# Learning a helical binder's interface, one candidate at a time

The target is a DUF6673 domain-containing protein from Eubacteriales.

Target sequence: MAKKIELKNSDLELDIAGHVFTLNTGDPELLEKVSNFSEEAQKKAEDIGENKDYIKALKETIQFCLDTIDKILGESASKKIFEGKKVNLFDALNIINSINIEVKADMDNKFKAYSPNRAQRRSNKNKKK

Starting binder, the first parent: MRMFAMVGRGLLPLVAVLMRLTRDEGQARRLRRTYRRFQRIYRRLMREYREWMREYRRRFGNA

Computed backbone of the complex, before any changes:
């Protein structure tokens, strides 16, 4: 009897504002893009801090968040998410944080799916989430 | 995993700049709550990541 090897969908699917996006958390190009994010955000914060104009700083921060969403979810993702809606800072920030949370959950689920039935040693850790 | 948590934390300097620039007390309070929420989420994700790495090493050793 031939052994069946099933292909598992490795992509994470996210439903954001009624739109479904596919995220390949194992894509090295994606991981490289986000590896420099903290440095880019720090430089942007320094530039914005010199403006002394809150409204301008707010608009630039919102745009930076939208660009980040597009880097993670793909070109035009932020336009789809905010289509017909007023773009605001807090929604953009929450989306980015939700992506982080869901990536962590996806990795946890994949780790459990590959784990053997030795869950006995992990039962004491059921509450770590 | 760790890199995605760092994306969320990386936004903290931007939120902090906005808190410093706004003259609206209501906006400042909302920004401060968002800043603290980001910190808590980042700390939780990093704690869970460190626990995950400890469990992984315990199961598979230091090979």
């Amino acid at each position: 009897m031939a052994k069946k090897i099933e292909l598992k969908n490795s992509d994470l699917e996210l439903d954001i504002a009624g739109h479904v996006f596919t995220l390949n958390t194992g894509d090295p190009e994606l991981l490289e893009k986000v590896s420099n994010f903290s440095e880019e955000a720090q430089k942007k914060a320094e530039d914005i801090g010199e403006n002394k104009d809150y409204i301008k700083a707010l608009k630039e921060t919102i745009q930076f968040c939208l660009d980040t969403i597009d880097k993670i979810l793909g070109e035009s993702a932020s336009k789809k998410i905010f289509e017909g809606k007023k773009v605001n800072l807090f929604d953009a920030l929450n989306i980015i944080n939700s992506i982080n949370i869901e990536v962590k959950a996806d990795m946890d689920n994949k780790f459990k799916a590959y784990s053997p039935n030795r869950a006995q040693r992990r039962s004491n850790k059921n509450k770590k989430k | 995993m760790r890199m995605f948590a760092m994306v969320g934390r990386g936004l903290l300097p931007l939120v902090a700049v906005l808190m410093r620039l706004t003259r609206d007390e209501g906006q400042a309070r909302r920004l401060r709550r968002t800043y603290r929420r980001f910190q808590r989420i980042y700390r939780r994700l990093m704690r869970e990541y460190r626990e995950w790495m400890r469990e992984y090493r315990r199961r598979f050793g230091n090979a």

Every structure and outcome below was computed, and none of these effects has been tested at the bench.

## 1. Q27L, R30E and R37E

All three replacements fell on the binder's second helix. Q27 grazed the target's Y54, R30 lay against its F90, and R37 made a hydrogen bond to its N94.

Against the target, this triple replacement was predicted to perform worse than the parent, which stayed in place. L27 now packed against Y54 and F90, and E30 still covered F90, but E37 had no lasting contact with the target. The lost hydrogen bond to N94 is a plausible cost, though the three changes cannot be separated.

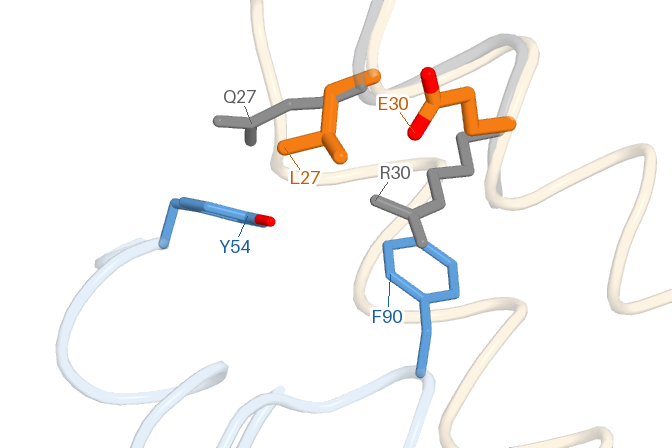
Q27L and R30E beside the target's Y54 and F90, with the old side chains in gray, the new ones in orange and the target's residues in blue. These views use one predicted model apiece and draw its polar contacts as dashes; the discussion ignores those that don't recur across predictions.

## 2. G10I, L21I, T34N and F60M

G10, on the first helix, ran close to the target's F37, S38 and A41. Further along that helix, L21 packed on K52 and Y54. On the second helix, T34 lay on F90, while F60 had no lasting contact.

The model expected this candidate to bind far less readily than the parent, so nothing was carried forward. It could not place the binder with any confidence, which leaves no new contacts to read. One inference is that isoleucine's bulk at position 10 crowded a surface where glycine fitted closely.

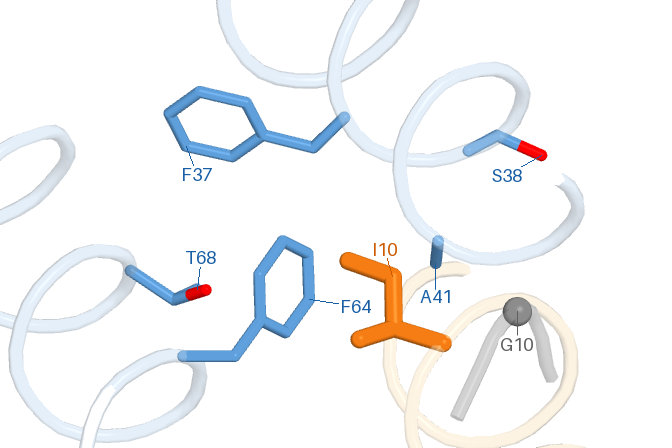
G10I beside the target's F37, S38, A41, F64 and T68.

## 3. L11K, L21P, E48D and E51P

L11 sat mid-way along the first helix, against the target's F37, F64, L93 and I96. L21, on the same helix, touched K52 and Y54. On the second helix, E48 formed a salt bridge with K104, and E51 faced no target residue for long.

These replacements were predicted to render the binder much less potent than the parent, which was kept. Again the model reached no dependable placement. Proline tends to disrupt helices, and two were introduced here, so the binder's own fold may have suffered.

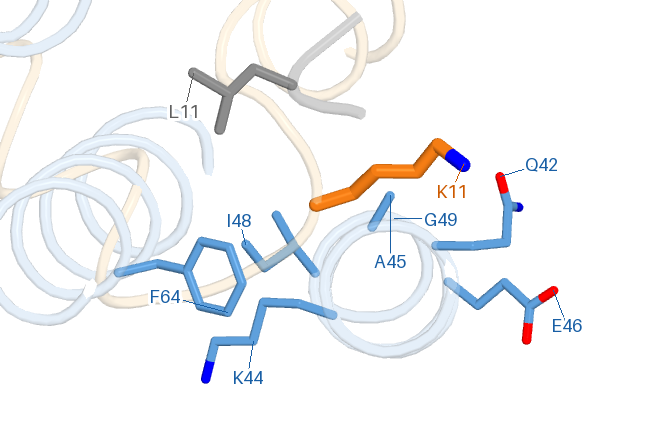
L11K laid onto the earlier design's pose, near the target's Q42, K44, A45, E46, I48, G49 and F64.

## 4. L11M, R58K and R59Q

This candidate returned to L11 and its greasy neighbors on the target, F37, F64, L93 and I96. The other two replacements were near the end of the second helix, where R58 had no steady partner and R59 only brushed S115.

With these changes, the complex was predicted to form less readily than the parent's, and the parent stayed. M11 kept F37 and I96 but gave up F64 and L93, although the binder's V15 and T34 picked up L93. Methionine is more flexible than leucine and may have filled this spot less firmly.

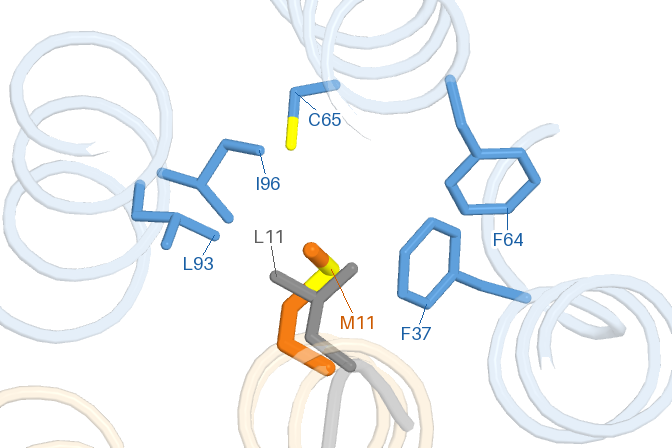
L11M beside the target's F37, F64, C65, L93 and I96.

## 5. M6Y, P13K, R30W and F38L

On the first helix, the backbone of M6 made a hydrogen bond to the target's S38, and P13 packed on Q42. On the second, R30 covered F90 and F38 lay against L93 and N97.

The modelled binder came out less potent than the parent, so none of the four was kept. K13 gained a hydrogen bond to Q42 and W30 still covered F90, but Y6 lost the bond to S38 and L38 reached only L93. Leucine is smaller than phenylalanine and lacks its ring, which may explain the lost contact with N97.

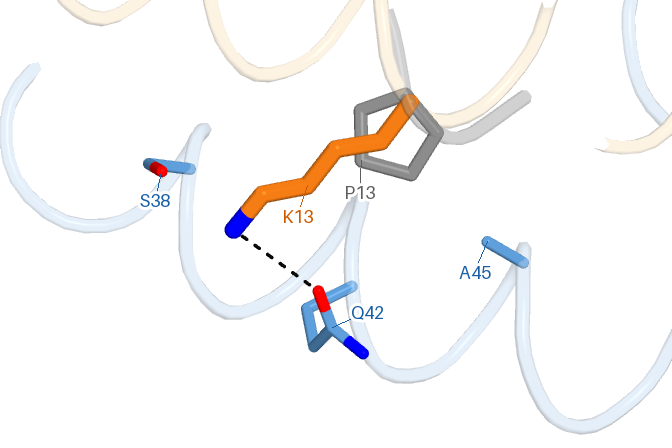
P13K beside the target's S38, Q42 and A45.

## 6. M3P, T22L, R30A and E48Q

M3, near the start of the first helix, packed on the target's L31, V34 and S35. T22, in the loop between the helices, touched Y54. On the second helix, R30 covered F90 and E48 held its salt bridge with K104.

Against the target, this version was predicted to perform far worse than the parent, which remained the reference. No trustworthy pose emerged. Proline is more compact than methionine, so position 3 may have lost its reach across the target, but any of the four could have contributed.

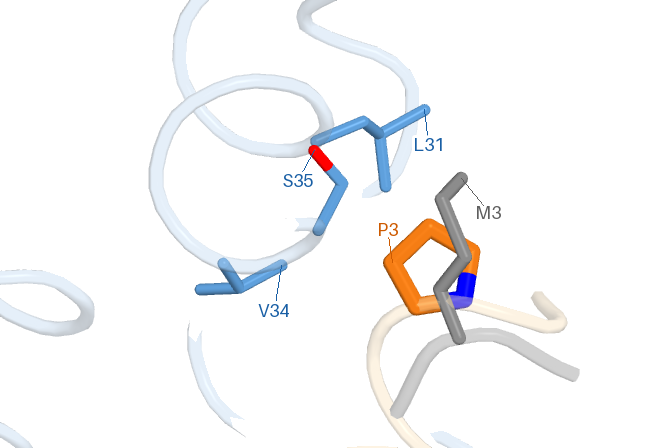
M3P beside the target's L31, V34 and S35.

## 7. M3R, P13R, L18M and I41M

Here M3 again started out on the target's L31, V34 and S35, and P13 on Q42. L18, later on the first helix, packed on Y54, A57, L58 and T61. I41, on the second helix, made only light contact with N97 and I101.

The complex was predicted to form much more readily than the parent's, and all four replacements were carried forward. R3 bonded to S35 and still packed on L31; R13 bonded to Q42 while resting on it. M18 kept most of its greasy surroundings, and M41 now packed on I101. The binder also shifted, bringing F4 onto N100, K104 and M107. Arginines facing polar residues may have helped, but K13 had made a similar bond in a weaker candidate, so that bond alone is not a sufficient explanation.

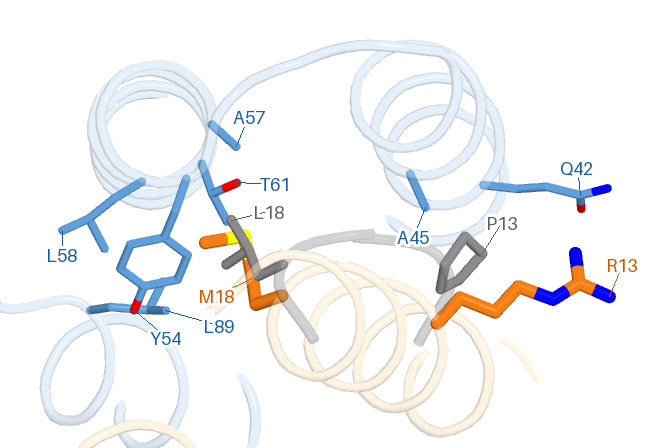
L18M and P13R beside the target's Q42, A45, Y54, A57, L58, T61 and L89.

## 8. G8V, Q27L and F38Y

In the new parent, G8 on the first helix lightly touched the target's N100. On the second helix, Q27 packed on F90 and F38 on L93 and N97.

These replacements were predicted to render the binder more potent than the parent, and all three were kept. Y38 held on to L93 and N97 and added a hydrogen bond to N94. L27 still covered F90, and V8 lightly touched N97 as well as N100. Tyrosine keeps phenylalanine's ring and adds a polar group, which seems to suit this mixed surface, though the three effects were not isolated.

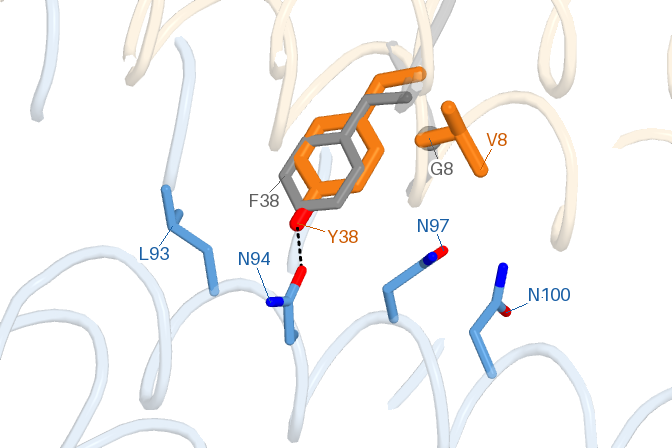
F38Y and G8V beside the target's L93, N94, N97 and N100.

## 9. V8L, G10K, M18Q and R30N

Three of these positions were on the first helix: V8 grazed the target's N97 and N100, G10 ran close to F37, S38 and A41, and M18 packed on A57, L58 and T61. R30, on the second, lay on F90.

Against the target, this candidate was predicted to perform far worse than the parent, which was retained. The model could not settle on a pose. Glutamine is polar, and at position 18 it would have faced a largely greasy patch, a likely but unproven source of trouble.

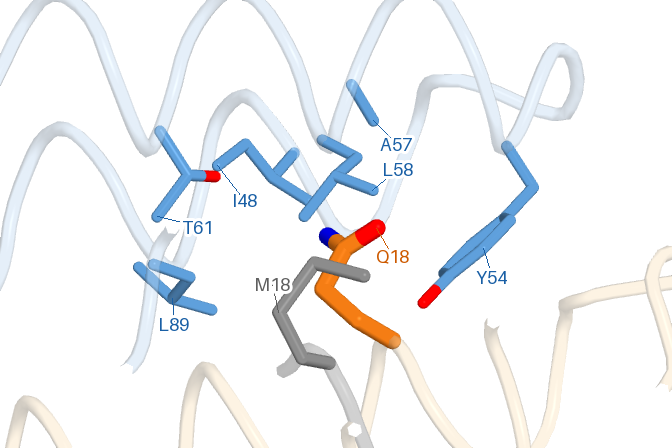
M18Q beside the target's I48, Y54, A57, L58, T61 and L89.

## 10. F4V, L21I, L31N and R37Y

F4, near the start of the first helix, packed on the target's N100, V103, K104 and M107, while its backbone bonded to N100. L21 touched I48. On the second helix, L31 covered F90 and R37 brushed N94.

The complex was expected to form far less readily than the parent's, so the parent stood. The binder settled in a different pose, where V4 met Y54 and the other three new residues had no steady contact. Valine is much smaller than phenylalanine and may have been too small to anchor the original arrangement.

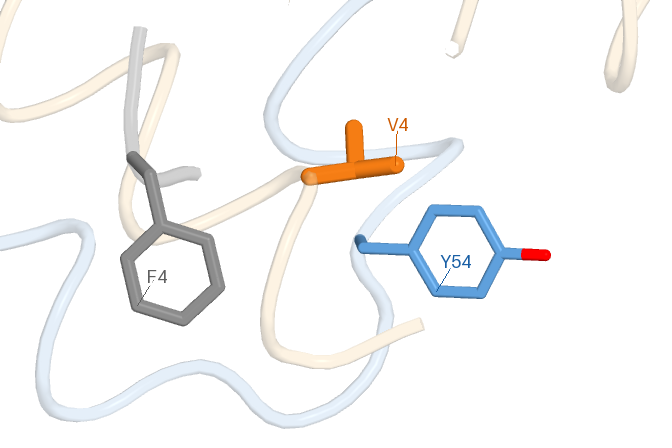
F4V near the target's Y54, with the old binder laid onto the new pose.

## 11. M6R, T22L and E48Q

The backbone of M6 still bonded to the target's S38, and T22 in the loop grazed Y54. E48, on the second helix, paired with K104, although the target's acidic D108 was also close.

This set was predicted to leave the binder far less potent than the parent, and none of it was adopted. The placement was too uncertain to interpret. Glutamine has no charge, so it could not have kept the salt bridge with K104, which may be part of the reason.

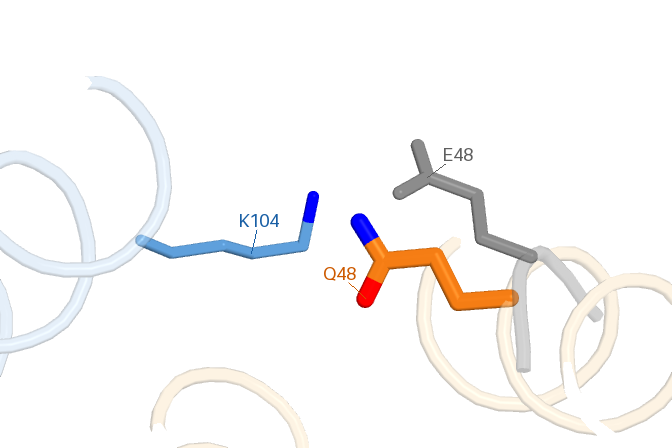
E48Q laid onto the earlier design's pose, near the target's K104.

## 12. R29E, L31N and R54A

All three positions were on the second helix. Only L31 had a steady target contact, with F90; neither R29 nor R54 did.

Against the target, the triple replacement was predicted to perform far worse than the parent, which was kept. The binder adopted a different pose, and none of the new residues held the target. Asparagine is polar, a poor substitute for leucine against an aromatic ring, but the two lost arginine charges may also have mattered.

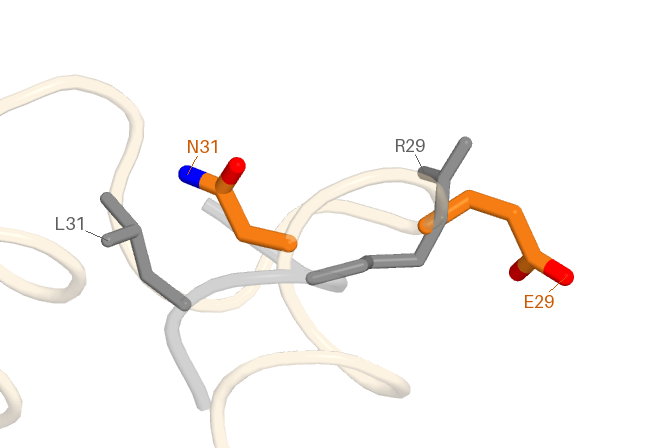
L31N and R29E, with the old binder laid onto the new pose and no target residue near enough to draw.

## 13. G10S, D24F and E55S

G10 kept its close approach to the target's F37, S38 and A41. D24, in the loop, skimmed Y54, and E55 on the second helix had no lasting contact.

The complex was predicted to form far less readily than the parent's, which remained the reference. With no reliable pose, the contacts do not explain the result. Serine is larger than glycine, so crowding is possible, but D24F could equally be responsible.

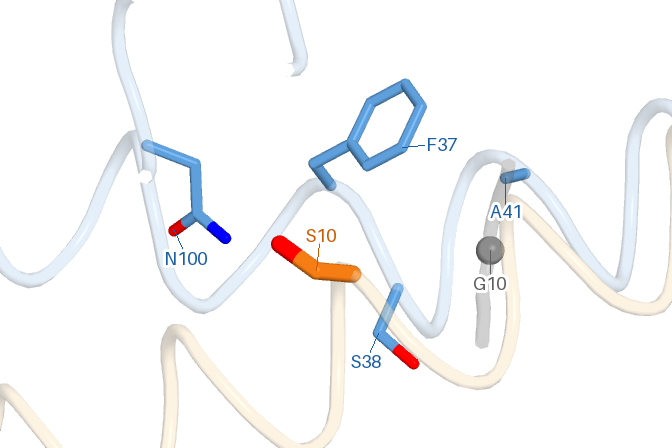
G10S laid onto the earlier design's pose, near the target's F37, S38, A41 and N100.

## 14. L21F, L31Q and L45Y

Three leucines were replaced. L21, on the first helix, packed on the target's I48; L31 and L45, on the second, packed on F90 and K104.

The computed effect was a binder far less potent than the parent, so all three leucines stayed. No clear placement came out of the model. Glutamine is polar and would be expected to cover F90 less well than leucine, though the larger rings at 21 and 45 remain possible causes.

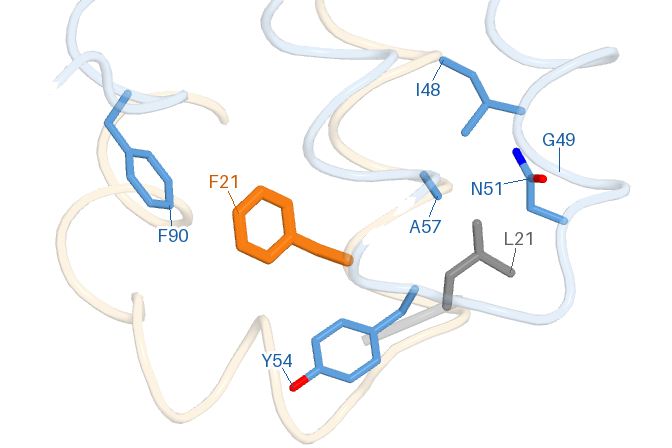
L21F laid onto the earlier design's pose, near the target's I48, G49, N51, Y54, A57 and F90.

## 15. F4N, V7Q, R13H and R30L

On the first helix, F4 packed on the target's N100, V103, K104 and M107, V7 on V34, F37 and N100, and R13 on Q42. R30, on the second helix, lay on F90.

Against the target, this candidate was predicted to perform far worse than the parent, and its changes were dropped. N4 reached only K104 and lost the backbone bond to N100. Q7 bonded to the backbone of V34 but no longer packed on F37, while H13 and L30 kept their neighbors. Two greasy side chains had become polar, which probably weakened this end of the interface.

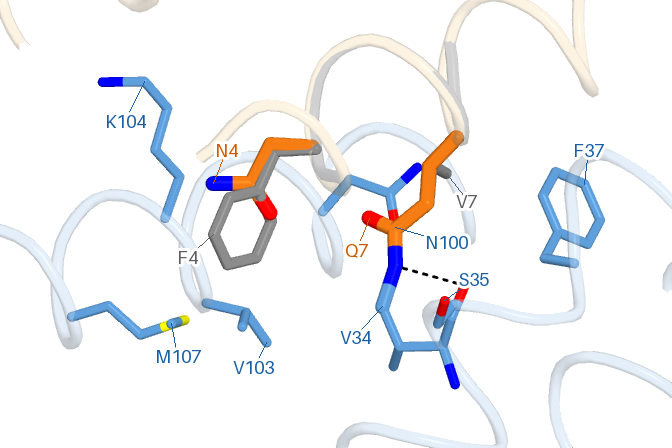
V7Q and F4N beside the target's V34, S35, F37, N100, V103, K104 and M107.

## 16. D24S, L31V, T34A and R37L

D24 skimmed the target's Y54 from the loop. On the second helix, L31 and T34 both packed on F90, and R37 brushed N94.

The complex was predicted to form far less readily than the parent's, so the parent was unchanged. The model offered no firm pose. Valine and alanine are smaller than the residues they replaced, so F90 may have been left less covered.

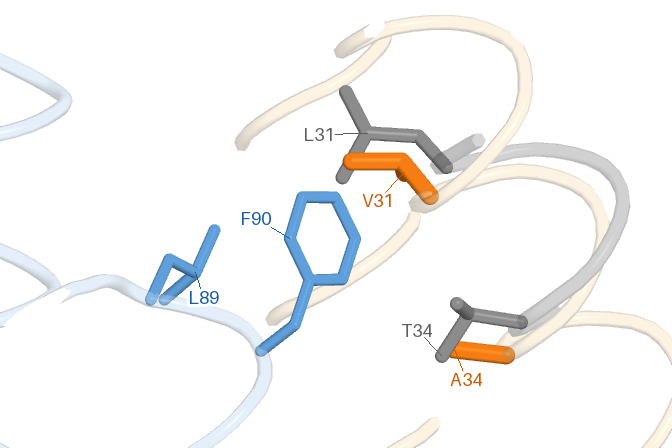
L31V and T34A laid onto the earlier design's pose, near the target's L89 and F90.

## 17. F4Y, V8T, L14F and E48D

On the first helix, F4 held the target's N100, V103, K104 and M107, V8 grazed N97 and N100, and L14 packed on F37, A41, T61 and F64. E48, on the second, paired with K104.

These replacements were predicted to render the binder less potent than the parent, which was retained. Y4 kept its backbone bond to N100 but lost M107, T8 bonded to N100, F14 spread over more of the target, and D48 preserved the salt bridge. The contacts do not account for the drop.

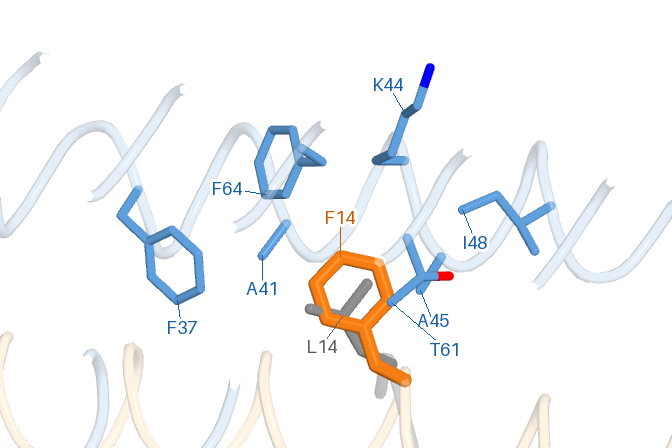
L14F beside the target's F37, A41, K44, A45, I48, T61 and F64.

## The best design

The overall best was candidate 8, carrying M3R, G8V, P13R, L18M, Q27L, F38Y and I41M. It was predicted to bind far better than the starting binder.

Final sequence: MRRFAMVVRGLLRLVAVMMRLTRDEGLARRLRRTYRRYQRMYRRLMREYREWMREYRRRFGNA

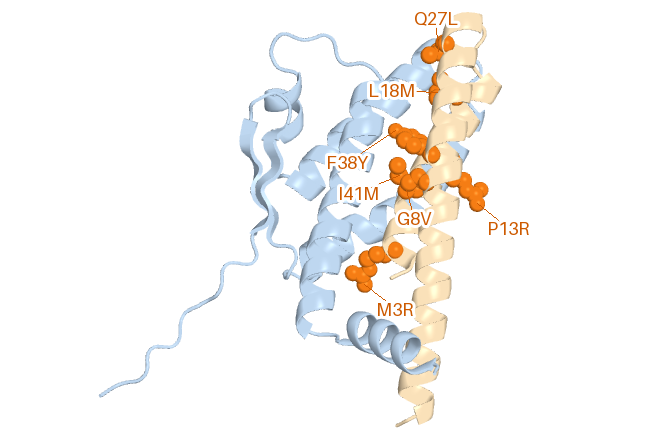
The whole final complex, with the target in pale blue, the binder in pale orange and the side chains that differ from the start as orange spheres.

## What this target wants from a binder

The predictions favor a first helix with a greasy face. Leucine at 11 and 14, valine at 7 and methionine at 18 meet the target's F37, A41, L58, T61, F64 and L93. Phenylalanine at 4 looks valuable: valine, asparagine and tyrosine all appeared in weaker candidates. Glycine at 10 is best left alone, since isoleucine, lysine and serine each accompanied a large predicted loss.

At the edges of that helix, arginine suits positions 3 and 13, near S35 and Q42. On the second helix, leucine at 31 should keep covering F90; asparagine, glutamine and valine there all came with large losses. Tyrosine at 38 fits the mixed surface of L93, N94 and N97, and glutamate at 48 pairs with K104.

The predictions advise against polar replacements in the greasy core, prolines within the helices and added bulk at glycine 10. Because replacements always came in groups, these are tendencies rather than proven effects of single residues.